# Mutations in an antibody Fv against a Sphingomonas DUF6894 family protein

Target, the DUF6894 family protein: MPRYFFHSADGERSYDEEGVELADDEAARNAAVGYAGEVLRYGGSELWDHGQWRVEVTDQEHQLLFTVITLAVDAPARPRRSST

Starting Fv: VH: QVQLVQSGAEVQKPGASVKVSCKASGYTSTIYAINWVRQATGQGLEWMGWMLMQFPHTGYAQKFQGRVTLTRNTSISTAYMELTSLRSEDTAVYYCATVDRSNRSGNLRFDYWGQGTLVTVSS VL: DIQLTQSPSSLSASVGDSVTITCRASQGIGNYLAWYQQRPGKVPEVLIYAASNLQSGVPSRFSGSGSGTDFTLTISSLQPEDVATYYCQKSDSAPFTFGQGTRLEIK

Structure prediction before any mutation:
């Protein structure tokens, strides 16, 4: 089974050195969405701290295959102060 | 059925580090998180951080940021909590805990708990 | 971080009594509050989730109510096995903060 690596980025990068064996690219796409979903569930306010968070999926040759991007954007009428 | 089994009791000196393990079993191949909670003798529960088992993502309580590191070994379904620069105040029972994966609501209560690991910090 | 404050810190009651424990959050958390029971020498167990929903296997004498910042746990017919410390927990997302606990004793 192919091995896929699920890297994340916001204010810091988190590299997936272990990876996971999945049946194909479609399984990897679904896993990336699942990863993003769990981070949003558990990480509540993290998205607002950096404005975006993403998962970058690579193969064994470090080729970028997919990216799942999540964004949080304030409307101009209600801007949020940056955390320090 | 999900089970969390933790490593045995530890005795450490001030300034040292401790690494507690938590082996998960009974999960299907779904994505799940392991939380760490501690309890000093006669005291309340204190959440320390969370980590995804299948992906390299962690979050830490502010109090423990910089002293706690959560890692995992996915091939043996084991999560690790390492606490550095130990003080006597770190003497506590350390639990791992997790949410039931069938729970899809935004109510992330900890359905399963490890048996706890007593860490004693004394000179 | 959101703080959870439980009242009272301890209480003592007789079998058959009705007791109430409160949990106050420093900011609104909707209905994302869980209650746990920790019997002496045991690990914590979920009693109530989403402020008012009874966890499977928990006796119906336990009930929860509240939303926003003010929550209550009620035990309507206290039994000897209810001797425990009770914790509320913010359960929406990290941080998963616990209240300081309420120790319940039977006279």
């Amino acid at each position: 089974m192919p091995r896929y690596f699920f890297h994340s980025a916001d204010g810091e990068r988190s590299y997936d050195e272990e990876g996971v064996e999945l049946a194909d690219d479609e399984a990897a796409r679904n896993a990336a969405v699942g990863y993003a979903g769990e981070v949003l569930r558990y990480g509540g306010s993290e998205l607002w701290d950096h404005g975006q968070w993403r998962v970058e999926v690579t193969d064994q040759e470090h080729q970028l295959l997919f990216t799942v991007i999540t964004l949080a954007v304030d409307a101009p009428a209600r801007p949020r102060r940056s955390s320090t | 059925q999900v089970q969390l089994v933790q490593s045995g009791a530890e005795v450490q000196k001030p300034g040292a580090s401790v690494k507690v393990s938590c082996k998960a079993s009974g999960y299907t191949s779904t994505i799940y998180a392991i939380n760490w909670v501690r309890q000093a003798t006669g005291q309340g529960l204190e959440w320390m951080g969370w980590m995804l088992m299948q992906f390299p993502h962690t979050g830490y309580a502010q109090k423990f940021q910089g002293r706690v590191t959560l890692t995992r070994n996915t091939s043996i379904s084991t999560a690790y909590m390492e606490l550095t620069s130990l003080r006597s105040e770190d003497t506590a029972v350390y639990y791992c805990a997790t949410v039931d994966r069938s729970n899809r609501s935004g109510n992330l209560r900890f359905d399963y708990w490890g048996q706890g690991t007593l860490v004693t910090v004394s000179s | 971080d959101i703080q959870l404050t439980q009242s009272p810190s301890s209480l003592s009651a007789s079998v058959g009594d009705s007791v109430t424990i409160t949990c106050r959050a420093s900011q609104g958390i909707g209905n994302y509050l869980a209650w746990y029971q920790q019997r002496p020498g045991k690990v914590p167990e979920v009693l109530i989730y989403a402020a008012s929903n009874l966890q499977s296997g928990v006796p119906s004498r336990f009930s929860g109510s509240g939303s926003g910042t003010d929550f209550t746990l009620t035990i309507s017919s206290l039994q000897p096995e209810d001797v425990a410390t009770y914790y509320c927990q913010k359960s929406d997302s990290a941080p998963f903060t616990f209240g300081q606990g309420t120790r319940l004793e039977i006279k």

Antibody residues carry the prefix H: (heavy) or L: (light) and are numbered sequentially along each chain; unprefixed residues belong to the target. The site centred on a helix bearing Tyr35, Glu38, Val39, Arg41 and Tyr42. H:Ala33, H:Trp50, H:Leu108 and L:Phe96 surrounded Tyr42, while CDR-H2 covered Tyr35 and the strand residue Phe6. H:Arg101 formed a salt bridge with Glu38, as did framework H:Arg72 with the loop residue Glu18. All structures and binding effects were predicted from modelled interfaces, not measured.

Step 1. Introducing H:N35R and L:F96R gave a large decline in predicted binding from the starting design, the first incumbent. Both arginines lay against Tyr42, which H:Asn35 had only grazed and L:Phe96 had packed against. Crowding two positive charges around this ring was probably costly.

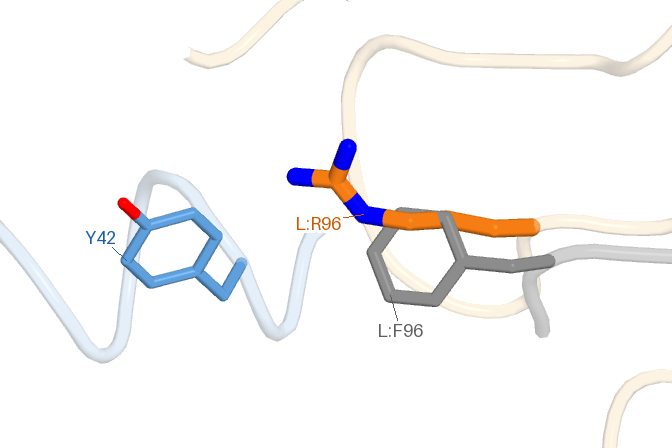
L:F96R beside Tyr42, with the old side chain gray, the new one orange and the target blue. Here and below, any dashes link polar atoms that lie close in one sampled model; the text follows the consensus of the predictions, so the two can differ.

Step 2. The model indicated that L:D92N and L:S93R, in CDR-L3, left the interface about as strong as before. L:Asn92 brushed Arg41, as the aspartate had, and L:Arg93 firmed up a marginal contact with Gly44 without evident benefit. The incumbent stayed.

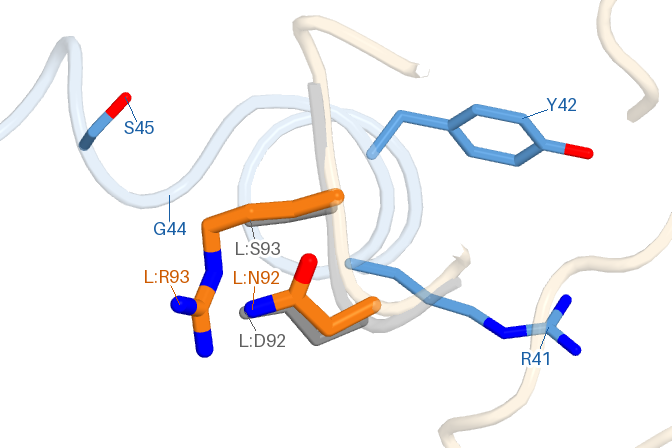
L:S93R and L:D92N near Arg41, Tyr42, Gly44 and Ser45.

Step 3. Under H:L108W and L:F96I, predicted affinity fell sharply. Both original residues had packed against Tyr42, and H:Leu108 also against Arg41, but the variant could not be placed reliably. Enlarging one wall of this pocket while shrinking another may have spoiled its shape.

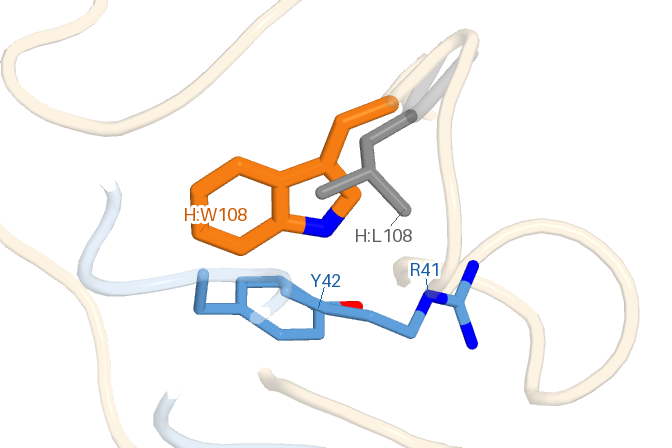
H:L108W with Arg41 and Tyr42, the variant overlaid on the earlier pose.

Step 4. Introducing H:G59S and H:S105K produced no clear shift in predicted binding, and neither was kept. H:Ser59 turned a faint contact with Glu46 into a hydrogen bond, and H:Lys105 just reached Arg41. H:His57 lost its packing against Trp53, possibly offsetting these gains.

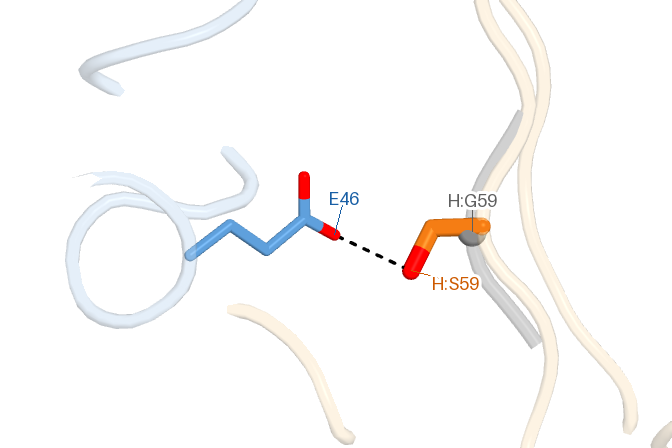
H:G59S beside Glu46.

Step 5. In the model, H:S105T and L:D92P weakened the interface. Heavy position 105 still made no lasting contact, light position 92 still skimmed Arg41, and L:Ser93 gained packing against Tyr42. The contacts did not explain the decline, though proline may have constrained CDR-L3 unfavourably.

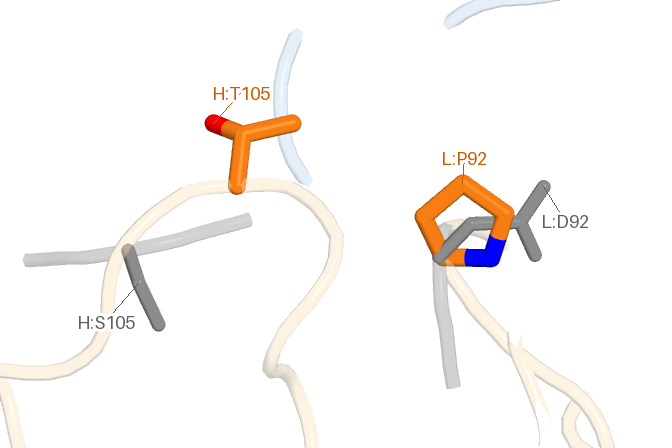
L:D92P and H:S105T, with no target residue near enough to draw.

Step 6. Under H:L52I and H:H57F, both in CDR-H2, computed affinity went down. H:Ile52 kept Glu38 but traded Tyr35 for Val39. H:Phe57 retained only Val39, losing the histidine's packing against Tyr35 and Trp53 and its hydrogen bond to Glu46, which a phenyl ring cannot make. New Tyr35 contacts from H:Ile31 and H:Gln54 apparently did not compensate.

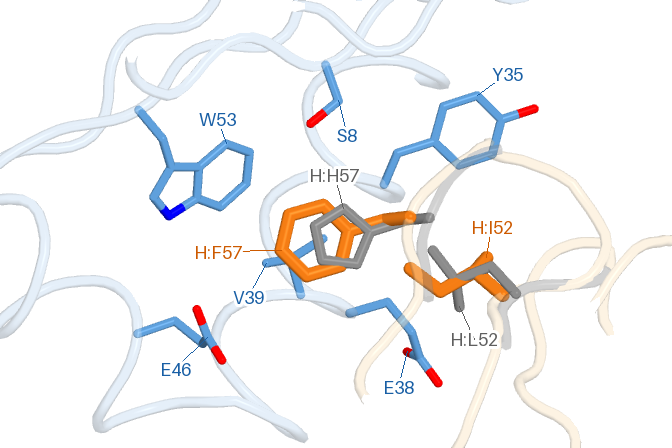
H:H57F and H:L52I among Ser8, Tyr35, Glu38, Val39, Glu46 and Trp53.

Step 7. Introducing H:F55Y and H:L108V brought a decline in predicted binding. H:Tyr55 preserved the contacts with Phe6 and Tyr35, whereas the shorter H:Val108 held Tyr42 but lost Arg41. H:Leu52 also lost Tyr35 and Glu38, and the Glu38 salt bridge passed from H:Arg101 to H:Arg104, suggesting a disturbed fit along the helix.

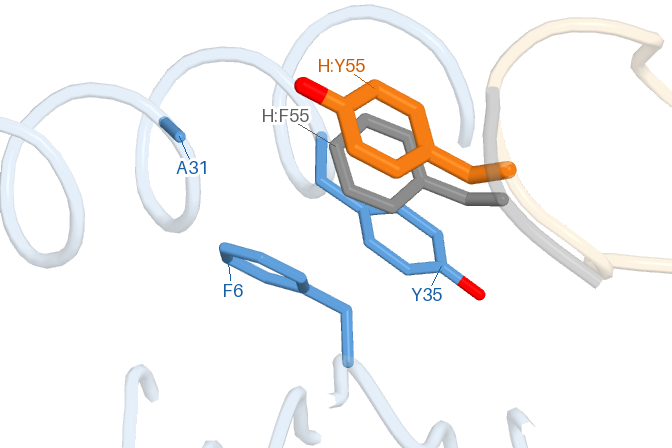
H:F55Y with Phe6, Ala31 and Tyr35.

Step 8. According to the model, H:I31V and H:S105D left interface strength essentially intact, and the incumbent remained. The smaller H:Val31, in CDR-H1, gave up packing against Gly34 and Glu38, while H:Asp105, like the serine, found no stable partner. That packing therefore seemed dispensable.

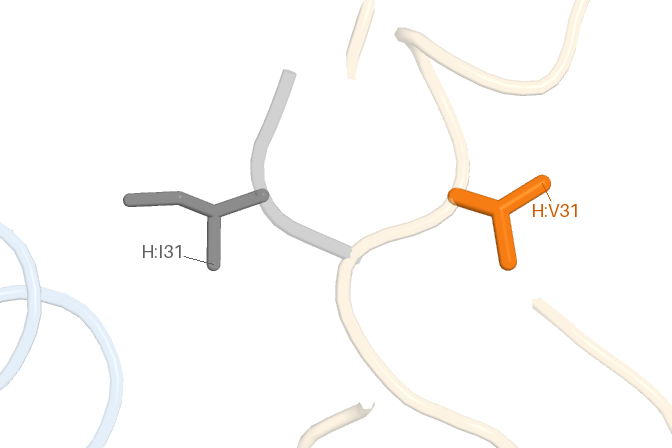
H:I31V, with the old binder overlaid on the new pose and no target residue within drawing range.

Step 9. Under H:L52W and L:F96M, predicted affinity dropped steeply. H:Trp52 kept Glu38 but left Tyr35 for Val39 and Tyr42, and H:His57 lost Trp53. L:Met96 still met Tyr42. The bulky indole may have intruded on the Tyr42 pocket, although the methionine's effect could not be separated.

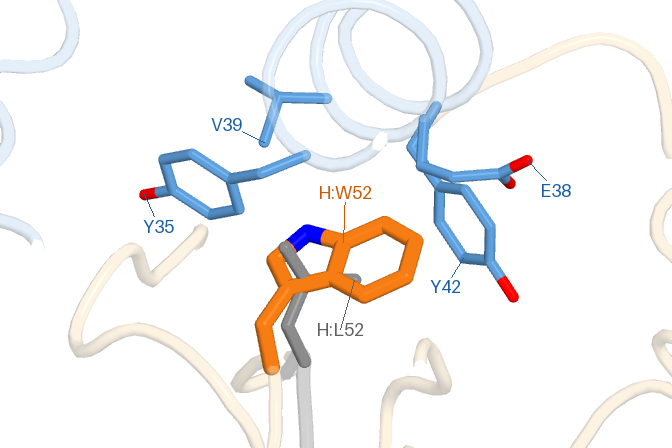
H:L52W with Tyr35, Glu38, Val39 and Tyr42.

Step 10. Introducing H:I31R and H:F55L reduced predicted binding. H:Arg31 hydrogen-bonded to the Gly34 backbone but no longer packed against Glu38, and H:Leu55 added Ser8 to its Phe6 and Tyr35 contacts. Losses elsewhere plausibly mattered more: H:Leu52 and H:His57 came off Tyr35, and the salt bridge from H:Arg101 to Glu38 broke.

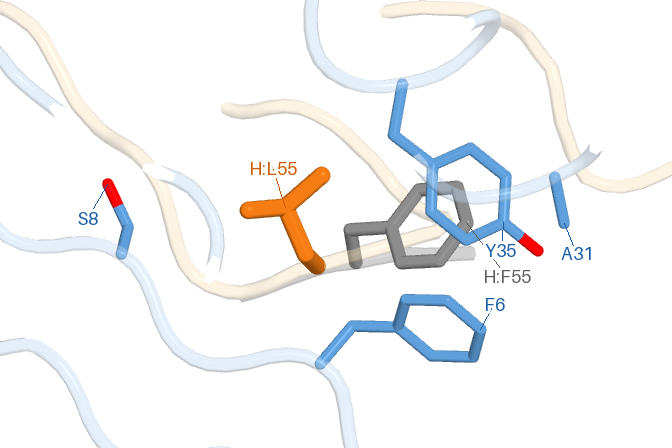
H:F55L with Phe6, Ser8, Ala31 and Tyr35.

Step 11. The model indicated that H:G106P and L:S93N strengthened the interface, and this variant became the incumbent. Where glycine had made no consistent contact, H:Pro106 formed a backbone hydrogen bond to Arg41. L:Asn93, like the serine, lightly touched Arg41, Tyr42 and Gly44. Proline may have stiffened CDR-H3 in a useful shape, but neither mutation was tested alone.

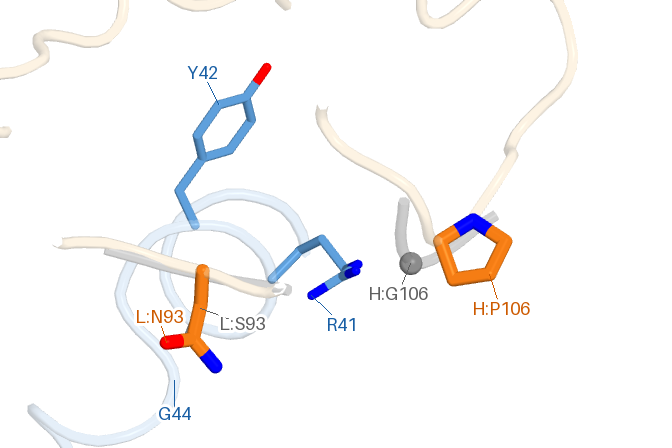
L:S93N and H:G106P near Arg41, Tyr42 and Gly44.

Step 12. Under H:L52D and L:D92Y, computed affinity fell far below the incumbent's, and no dependable pose emerged. In the incumbent, H:Leu52 packed against Tyr35 and Glu38, and the L:Asp92 backbone hydrogen-bonded to Arg41. Aspartate at heavy position 52 likely removed hydrophobic contact while repelling Glu38.

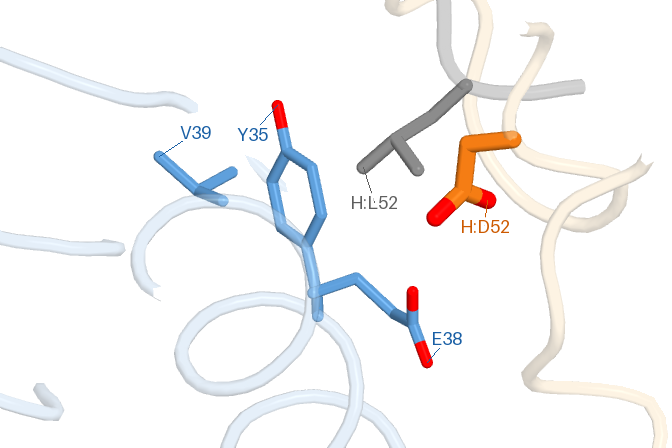
H:L52D with Tyr35, Glu38 and Val39.

Step 13. Introducing H:I31L and H:L108E lowered predicted binding. H:Leu31 kept Gly34 and Glu38. H:Glu108 retained the leucine's packing and added a salt bridge to Arg41 and a hydrogen bond to Tyr42, while H:Thr74 lost its backbone bond to Glu18. Stripping water from the carboxylate may have cost more than the new bonds returned.

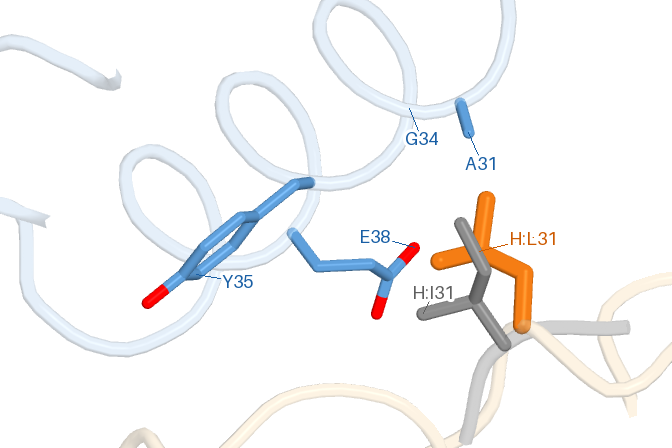
H:I31L with Ala31, Gly34, Tyr35 and Glu38.

Step 14. In the model, H:T30I and L:F96L strengthened the interface, and both were carried forward. Unlike the threonine, H:Ile30 reached the edge of a hydrophobic patch of Val20, Leu22 and Ala31. L:Leu96 stayed against Tyr42, and its smaller size perhaps allowed the new hydrogen bond from H:Asn35 to that tyrosine. H:Trp50 gained packing against Val39, while H:Arg101 settled onto Glu38 and no longer lay near the like-charged Arg41.

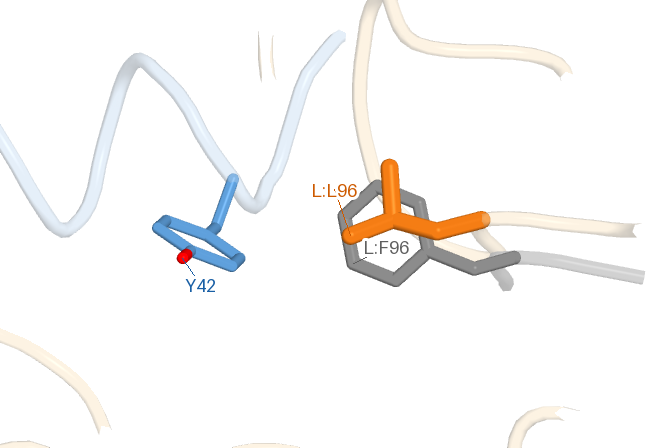
L:F96L beside Tyr42.

Step 15. Under the reversion H:I30T together with H:V99G, predicted affinity went down. H:Thr30 withdrew from the hydrophobic patch, and H:Gly99 lost the valine's slight contact with Tyr42. Packing of H:Arg101 against Glu38 and L:Asn93 against Gly44 also disappeared. Either the small nonpolar contacts or a looser CDR-H3 could have accounted for the result.

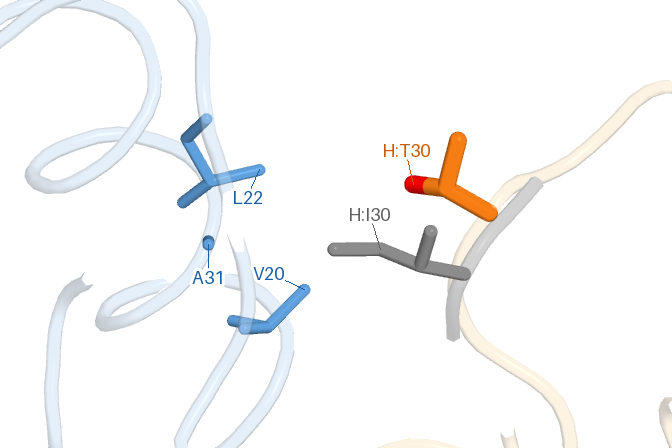
H:I30T near Val20, Leu22 and Ala31.

Step 16. Introducing H:L52W and H:R101A caused a large decline in predicted binding and left the pose uncertain. Both original residues had packed against Glu38, and H:Leu52 also against Tyr35. Alanine could not supply the arginine's salt bridge, and a second severe loss with H:Trp52 suggested that it was too large for this position.

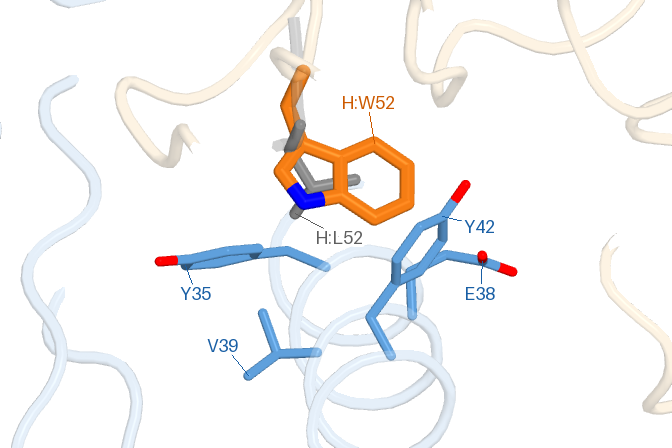
H:L52W near Tyr35, Glu38, Val39 and Tyr42.

Step 17. The model indicated that H:L108V and L:N93Q weakened the interface. H:Val108 still met Arg41 and Tyr42, and the longer L:Gln93 kept Tyr42 and Gly44 while adding hydrogen bonds to Ser45 and the Leu40 backbone. However, H:Arg101 lost its packing against Glu38 and L:Asp92 its backbone bond to Arg41, which may have outweighed those additions.

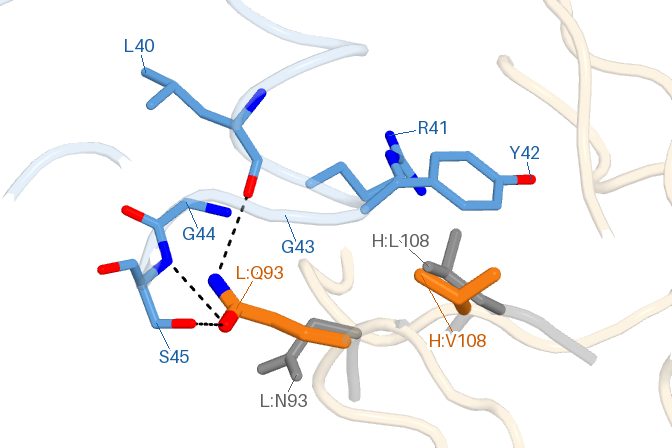
L:N93Q and H:L108V along the target segment from Leu40 to Ser45.

Step 18. Under H:Q54N and H:H57T, predicted affinity went up, giving a new incumbent. H:Asn54 grazed Val20 as the glutamine had. H:Thr57 kept Val39 and exchanged the histidine's packing against Tyr35 and Trp53 for a hydrogen bond to Tyr35. H:Pro56 now packed against Tyr35, and H:Thr74 recovered a backbone bond to Glu18 that had lapsed in step 14. The smaller side chains may have let CDR-H2 sit more snugly.

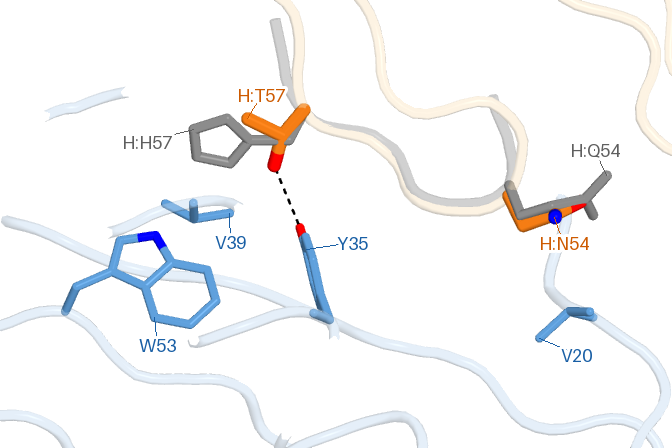
H:H57T and H:Q54N with Val20, Tyr35, Val39 and Trp53.

This last incumbent was the best design and was predicted to bind far better than the start, through a confidently modelled interface. It carried H:T30I, H:Q54N, H:H57T, H:G106P, L:S93N and L:F96L.

Final Fv: VH: QVQLVQSGAEVQKPGASVKVSCKASGYTSIIYAINWVRQATGQGLEWMGWMLMNFPTTGYAQKFQGRVTLTRNTSISTAYMELTSLRSEDTAVYYCATVDRSNRSPNLRFDYWGQGTLVTVSS VL: DIQLTQSPSSLSASVGDSVTITCRASQGIGNYLAWYQQRPGKVPEVLIYAASNLQSGVPSRFSGSGSGTDFTLTISSLQPEDVATYYCQKSDNAPLTFGQGTRLEIK

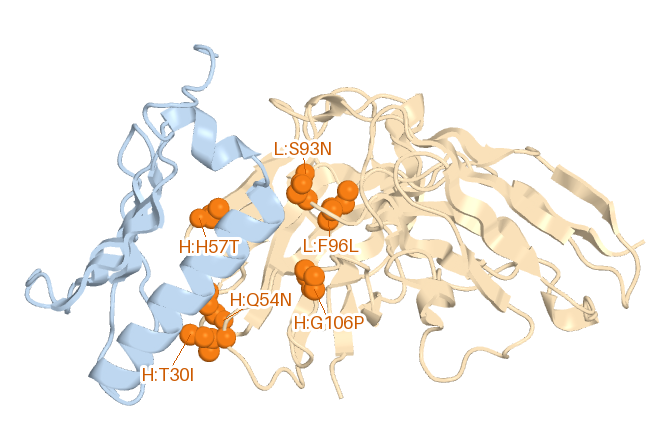
The final complex, with the target pale blue, the binder pale orange and side chains changed from the start as orange spheres.

Because mutations came in pairs, preferences at single positions remained inferences. The predictions favoured an uncharged pocket for Tyr42, lined by H:Ala33, H:Trp50, H:Leu108 and L:Leu96, with hydrogen bonds from H:Asn35 and the L:Ala94 backbone. Around Tyr35 they favoured nonpolar H:Leu52 and H:Phe55 beside a small, polar H:Thr57. The best design also kept H:Arg101 and H:Arg72 paired with Glu38 and Glu18, and placed H:Pro106 against Arg41 and H:Ile30 by the hydrophobic patch. The predictions argued against added charge or bulk around the two tyrosines, and against new hydrogen bonds gained at the expense of existing contacts with Glu38. Every variant that replaced H:Leu52, H:Phe55 or H:Leu108, even conservatively, was predicted to bind less well.